# Computed mutational series for a nanobody against the ATP synthase epsilon chain

The target is the ATP synthase epsilon chain from *Prochlorococcus marinus*.

Target sequence, numbered sequentially: MSLTLRVLAPDQSVFDGTAEEVILPSTTGLIGILPGHISLVTALDIGVMRVRTNGAWNSIALMGGFAEVEADDVTVLVNGAELGDSIDATTAEAELEQAKAKVSQMEGQEPSTEKIKAQQTFNRARARVQATK

Starting nanobody, also numbered sequentially: QVQLQESGGGSVQPGGSLTLSCAASGYVYKVFLWGWFRQAPGKENEGVAAISIVLGLTTYADSVKGRFTISRDNAKDTVYLRMNSLKPEDTAIYYCASLHLDKGTGIAEYYWGQGTQVTVSS

Predicted complex (target, then binder):
Amino acid sequence: MSLTLRVLAPDQSVFDGTAEEVILPSTTGLIGILPGHISLVTALDIGVMRVRTNGAWNSIALMGGFAEVEADDVTVLVNGAELGDSIDATTAEAELEQAKAKVSQMEGQEPSTEKIKAQQTFNRARARVQATK
Amino acid sequence: QVQLQESGGGSVQPGGSLTLSCAASGYVYKVFLWGWFRQAPGKENEGVAAISIVLGLTTYADSVKGRFTISRDNAKDTVYLRMNSLKPEDTAIYYCASLHLDKGTGIAEYYWGQGTQVTVSS
């Protein structure tokens, strides 16, 4: 009937409880996990994980990592995670706008570490805004 | 308490190879997931490769697929990361991490090593 879900980042457990369904932002696409799912291990993108509990969907922003599914246990080990409910949507939208502007300013420039950082900041900001919705 | 020690880092030219080792010591409970993360200068940590001990399955970040191989030696409580066709963007501190889960009690613990430097430059 239910999954056990743990989301672990360095220094803390971000989620530890039961879930009816989990949607993972795998590098190969979104993967939906229900009780009875086959075993798997996958890499995760910077993106949003969705968790259904008590009929309601909640979101967790993930900064990349790995997940394992085995015998209705879903374990997510990531570089960073934030519960969507803990993110200030107004601040996240402002940060996304700033990150998007930065990436646009660098459009057409040669590859650089600054350009890569700008793209990663944009990806993280986008995931954080998506997690608020 | 588990201690993880990475070794095998160093400097190589582009196209070179290195093998990293991560040895677990101390009292090792049931290891569930064992893997490698890396932190490049000015970047956050990213996952590189992981192995599920129970399932024997492996996974890799897209940036290293086909070039890196993770493996385990059960007799030595050691996980290896073989890195071939190294590129300058692989330059980072590589950290070993292990997840221990006691399904009977629900207690989950994980440990990070101290890191080993890999530098790829001409």

All structures and binding effects reported here are computed, not measured; plausible as they may be, they remain predictions.

## 1. Mutant S52R/T59V

This mutant combines two CDR2 mutations, S52R and T59V. The predicted direction of binding to the target is downward, so the starting design remains the current lead. In that design, binder Ser52 hydrogen-bonds to target Glu68, while binder Thr59 packs against target Val41, Thr42 and Phe66 and its side chain hydrogen-bonds to the backbone of target Ala43. The model places neither new side chain reliably. Valine cannot make the threonine's hydrogen bond, which may contribute, but the pair does not show which mutation matters more.

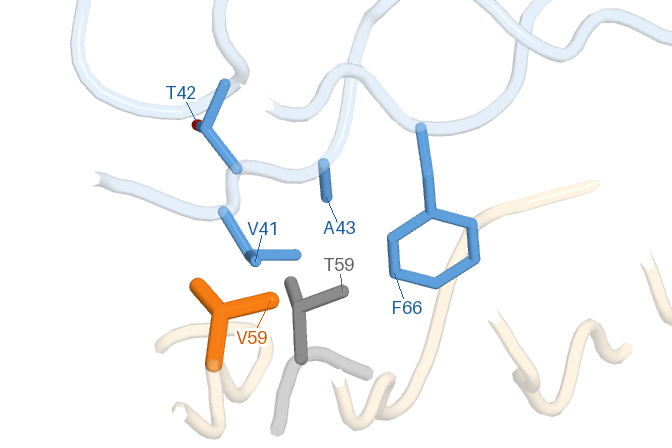
Close-up of T59V near target Val41, Thr42, Ala43 and Phe66, with the old side chain in gray, the new one in orange and target residues in blue. Here and below, any dashes link polar atoms that lie close in one sampled model; the text counts only contacts that most of the models share.

## 2. Mutant L55H

The single mutation L55H lies in CDR2. If it is made, binding to the target is likely to be poorer, and the current lead is unchanged. Binder Leu55 packs against target Ser39, Glu68 and Glu70. No dependable position emerges for His55, so its contacts cannot be compared directly. One possible reason is that the polar ring is a poor substitute for leucine's compact, nonpolar packing.

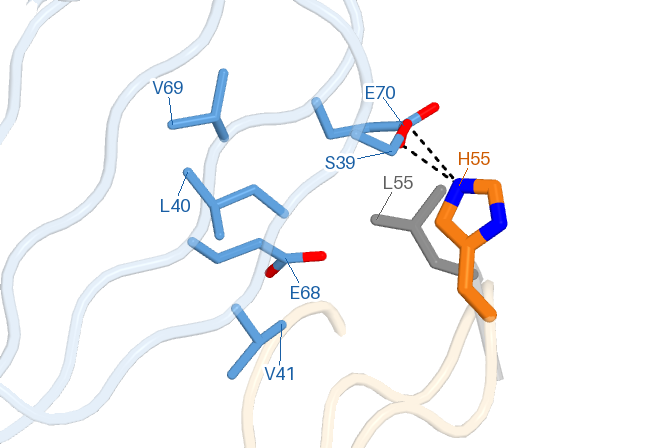
Close-up of L55H beside target Ser39, Leu40, Val41, Glu68, Val69 and Glu70.

## 3. Mutant F32H

The mutation F32H is in CDR1. Its predicted affinity class is strongly improved, and the mutant becomes the current lead. Both binder Phe32 and its replacement, His32, only graze target Glu68. Elsewhere, binder Phe37 gains packing on target Val78, and binder Val54 gains packing on target Glu70. A polar ring may suit the neighborhood of an acidic residue better than a greasy one, but these modest contact changes do not account for so large a predicted effect.

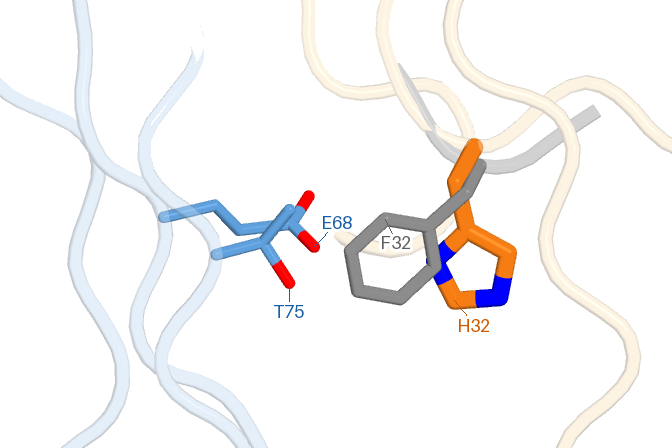
Close-up of F32H near target Glu68 and Thr75.

## 4. Mutant L33W/S52R

This mutant pairs L33W in CDR1 with S52R in CDR2. For binding to the target, the predicted direction is steeply downward, and the current lead stands. Before the change, binder Leu33 packs on target Leu77 and binder Ser52 hydrogen-bonds to target Glu68. Neither Trp33 nor Arg52 has a trustworthy modeled position. Both replacements are much larger than the originals, so crowding is a reasonable inference, although their separate contributions remain unknown.

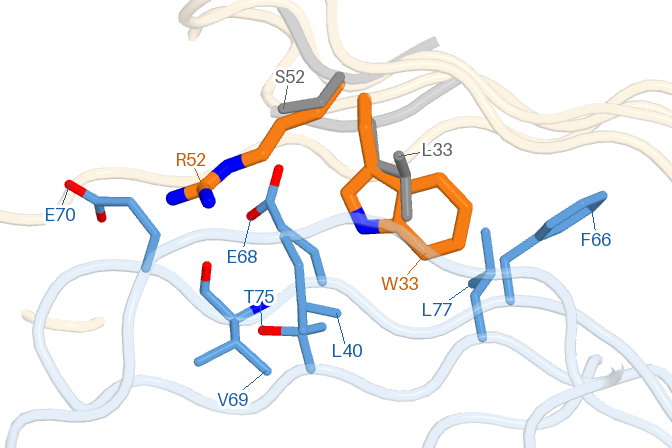
Close-up of L33W and S52R, laid onto the earlier design's pose, with target Leu40, Phe66, Glu68, Val69, Glu70, Thr75 and Leu77.

## 5. Mutant A50F/L55Y

Two CDR2 mutations, A50F and L55Y, are made together. With both in place, binding to the target is likely to be much poorer, and the current lead is kept. Binder Ala50 packs on target Phe66, while binder Leu55 packs on target Ser39, Leu40, Glu68 and Glu70. The model cannot settle either new aromatic side chain. Their added bulk may not fit the space available, but the result does not separate one mutation from the other.

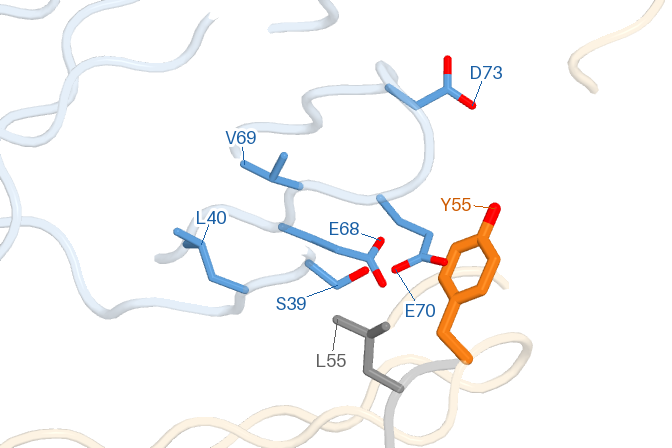
Close-up of L55Y near target Ser39, Leu40, Glu68, Val69, Glu70 and Asp73.

## 6. Mutant A50V

The CDR2 mutation A50V is tested alone. Its predicted affinity class is essentially unaltered, and the mutation is not carried forward. Binder Val50 packs on target Phe66, just as Ala50 does. Binder Leu33 gains packing on target Glu68, while the side chain of binder Thr59 loses its hydrogen bond to the backbone of target Ala43. Valine is only slightly larger than alanine and is also nonpolar, which may explain why the site tolerates it.

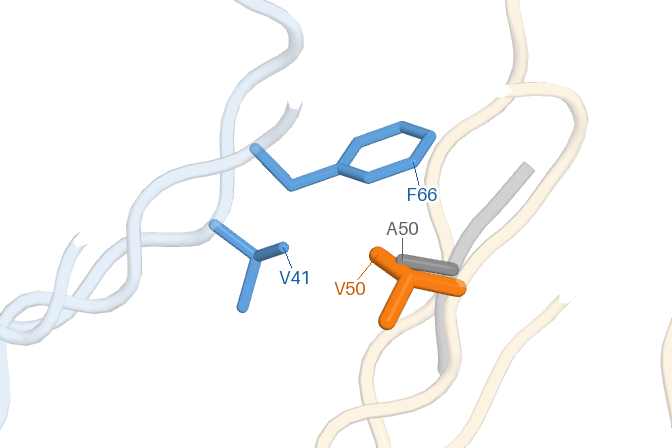
Close-up of A50V near target Val41 and Phe66.

## 7. Mutant H32K/L55T

This mutant joins H32K in CDR1 to L55T in CDR2. The predicted direction of target binding is upward, and the double mutant becomes the current lead. Where His32 only grazes target Glu68, binder Lys32 packs on target Glu68 and Thr75 and forms salt bridges with target Glu68 and Glu70. Thr55, by contrast, makes only light contact with target Ser39, Glu68 and Glu70, less than Leu55 does. Binder Leu33 gains packing on target Glu68, and binder Leu57 on target Ser39 and Leu40; binder Phe37 loses target Val78. The lysine's positive charge suits this acidic patch, a likely contributor, though the mutations are not tested separately.

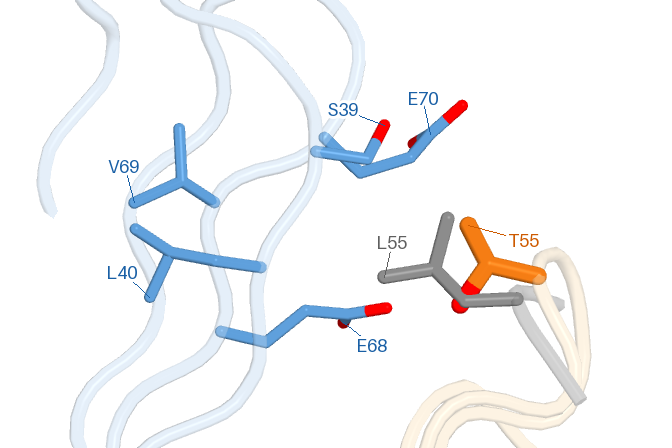
Close-up of L55T near target Ser39, Leu40, Glu68, Val69 and Glu70.

## 8. Mutant A108L

The mutation A108L falls in CDR3. If it is made, binding to the target is likely to be better, and the mutant becomes the current lead. Binder Ala108 has only slight contact with target Arg6 and Leu8, whereas Leu108 packs on target Arg6 and Thr75. Binder Leu33 also gains packing on target Phe66. There are costs: binder Lys32 now sits near the like-charged target Arg6 and exchanges its salt bridge to target Glu70 for one to target Asp73, and the backbone of binder Gly106 loses its hydrogen bond to target Arg6. The larger nonpolar side chain probably helps by covering more of the target surface.

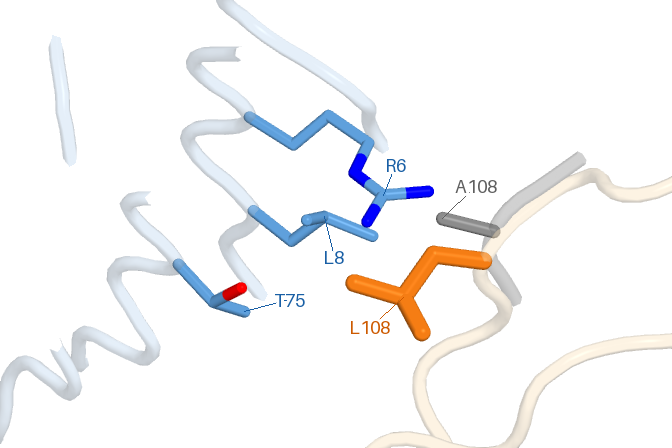
Close-up of A108L near target Arg6, Leu8 and Thr75.

## 9. Mutant L99V/Y110S

Two CDR3 mutations, L99V and Y110S, each shorten a side chain. The pair's predicted affinity class is improved, making it the current lead. Binder Val99 retains Leu99's packing on target Leu8, Thr75 and Leu77. Binder Tyr110 packs on target Leu8, Ala9, Pro10 and Leu77, and its side chain hydrogen-bonds to the backbone of target Val78; Ser110 keeps only the Leu8 packing and hydrogen-bonds instead to the backbone of target Ala9. Meanwhile, binder Lys32 gains packing on target Glu68 and is no longer close to target Arg6, and binder Leu33 loses target Phe66. In the framework, binder Lys43 moves from target Thr113 to Ile116, and the backbone of binder Glu44 gains a hydrogen bond to target Gln120. Smaller side chains may relieve crowding, but the contacts do not settle the cause.

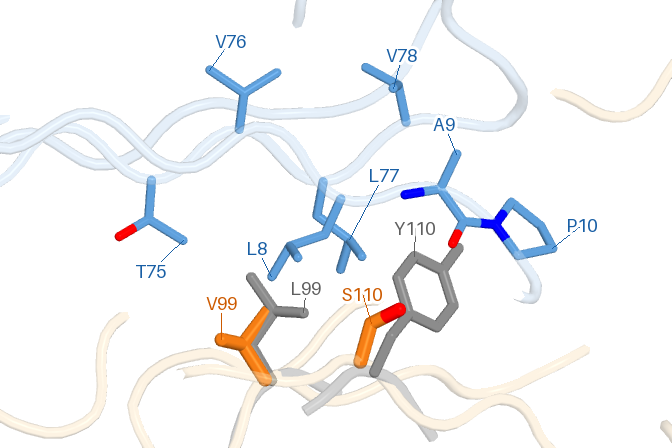
Close-up of L99V and Y110S near target Leu8, Ala9, Pro10, Thr75, Val76, Leu77 and Val78.

## 10. Mutant L57I/D102I

This mutant combines L57I in CDR2 with D102I in CDR3. For binding to the target, the model predicts essentially no change in either direction, and the current lead is retained. Binder Leu57 packs on target Ser39, Leu40 and Val41; Ile57 keeps Ser39 and Val41 but loses Leu40. Neither Asp102 nor Ile102 has a steady target contact. The backbone of binder Gly106 regains its hydrogen bond to target Arg6. Leucine and isoleucine are similar in size and greasiness, consistent with a neutral result.

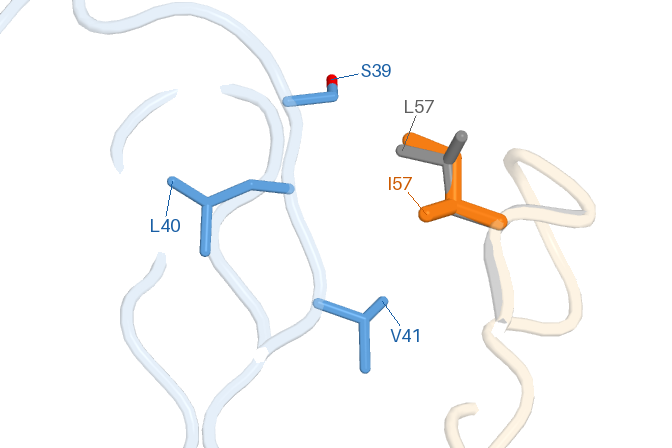
Close-up of L57I near target Ser39, Leu40 and Val41.

## 11. Mutant V54K/G106D

V54K in CDR2 is combined with G106D in CDR3. If both are made, binding to the target is likely to be comparable, and the current lead does not change. Binder Val54 packs on target Glu70; Lys54 does too and adds a salt bridge. Asp106 just brushes target Arg6, where Gly106 has no steady contact, and binder Lys32 gains packing on target Thr75. The new salt bridge brings no clear predicted gain, perhaps because pairing the charges costs them contact with water.

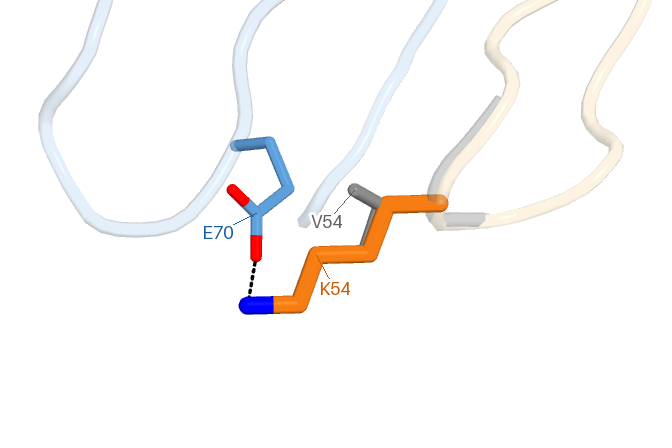
Close-up of V54K near target Glu70.

## 12. Mutant V54K/L57I

Here V54K is paired with L57I, both in CDR2. The predicted affinity class is again essentially unaltered, so neither mutation is carried forward. Binder Lys54 packs on and salt-bridges target Glu70, while Ile57 preserves the leucine's packing on target Ser39, Leu40 and Val41. Binder Lys32 also gains packing on target Thr75. With the hydrophobic contacts retained, the extra charge pair appears to add little.

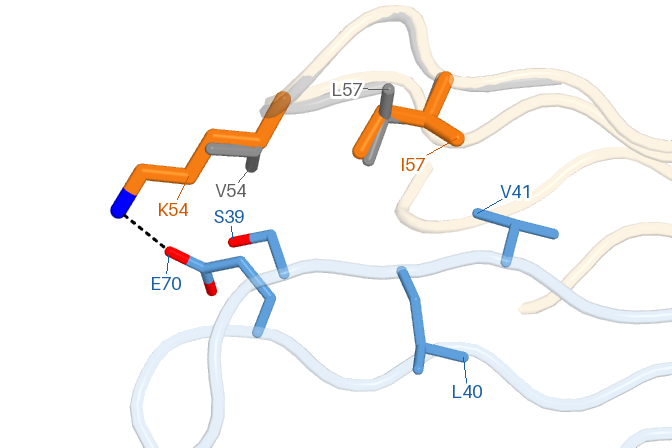
Close-up of V54K and L57I near target Ser39, Leu40, Val41 and Glu70.

## 13. Mutant S52D

The CDR2 mutation S52D introduces a negative charge. The predicted direction of binding to the target is downward, and the current lead holds. Binder Ser52 packs on target Glu68 and hydrogen-bonds to it. Asp52 still packs there but places like charges close together. Packing is also lost between binder Lys32 and target Glu68, binder Leu33 and target Leu77, and binder Val54 and target Glu70. Charge repulsion is the likeliest explanation.

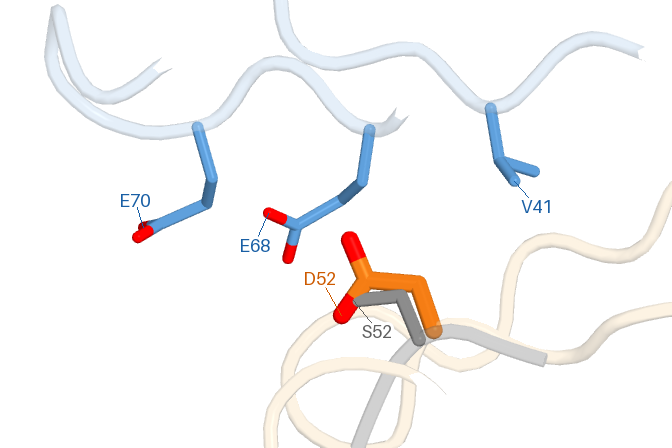
Close-up of S52D near target Val41, Glu68 and Glu70.

## 14. Mutant L57I

L57I, in CDR2, is now examined by itself. If it is made, binding to the target is likely to be comparable, and the current lead stays in place. Binder Ile57 packs on target Ser39, Leu40 and Val41, exactly as Leu57 does. The two side chains offer similar nonpolar bulk, which probably makes them interchangeable here.

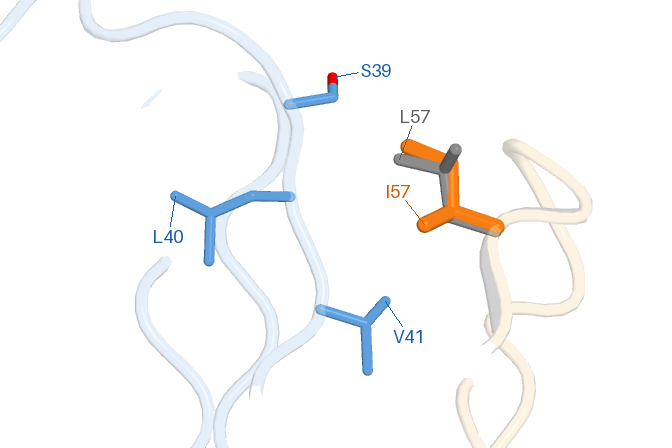
Close-up of L57I alone, near target Ser39, Leu40 and Val41.

## 15. Mutant T59L

The last mutation, T59L, is in CDR2. Its predicted affinity class is severely compromised, and the current lead is retained. Binder Thr59 packs on target Val41, Thr42 and Phe66. Leu59 keeps all three contacts and adds target Ala43, while binder Lys32 loses its packing on target Glu68. Loss of the polar hydroxyl may matter, but the listed contacts do not explain the size of the predicted drop.

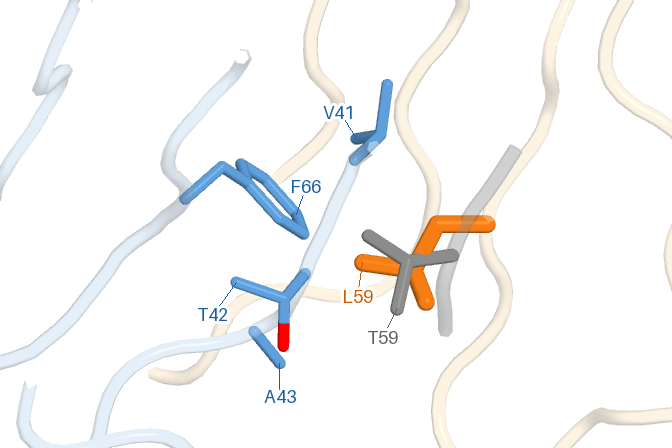
Close-up of T59L near target Val41, Thr42, Ala43 and Phe66.

## Final design

The best design overall is the L99V/Y110S mutant, which also carries the earlier changes at positions 32, 55 and 108. It is predicted to bind far better than the starting nanobody.

Final nanobody sequence: QVQLQESGGGSVQPGGSLTLSCAASGYVYKVKLWGWFRQAPGKENEGVAAISIVTGLTTYADSVKGRFTISRDNAKDTVYLRMNSLKPEDTAIYYCASVHLDKGTGILESYWGQGTQVTVSS

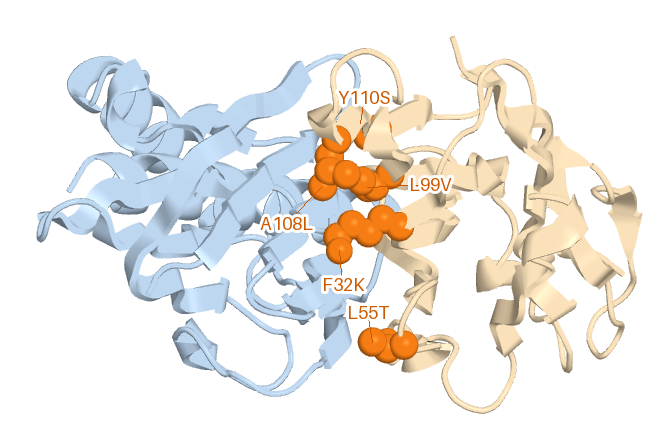
The whole final complex, with the target in pale blue, the binder in pale orange and the side chains that differ from the start as orange spheres.

## What this target wants from a binder

The predictions favor a polar or positively charged side chain at binder position 32, facing the acidic patch around target Glu68. Lysine is the final choice, although its gain arrives together with L55T. Position 52 favors small, uncharged serine: aspartate is predicted to weaken binding, and arginine appears only in weaker pairs.

Along CDR2, position 50 accepts alanine or valine against target Phe66, and position 57 accepts leucine or isoleucine against target Ser39, Leu40 and Val41. Threonine is favored at position 59, where leucine is strongly disfavored and valine appears only in a weaker pair. Position 55 is compatible with threonine, while histidine is disfavored. Lysine at position 54 gains a salt bridge but no clear predicted benefit.

In CDR3, leucine at position 108 is favored for packing near target Arg6. Valine at 99 and serine at 110 are favored as a pair, with their individual shares unresolved. Framework residues Phe37, Lys43, Glu44, Asn45 and Trp112 also contact the target in the final model, but no replacements are tested there.

The main things to avoid are added negative charge beside target Glu68 and, more tentatively, large side chains at positions 33, 50, 52 and 55, whose bulky replacements are seen only in combination.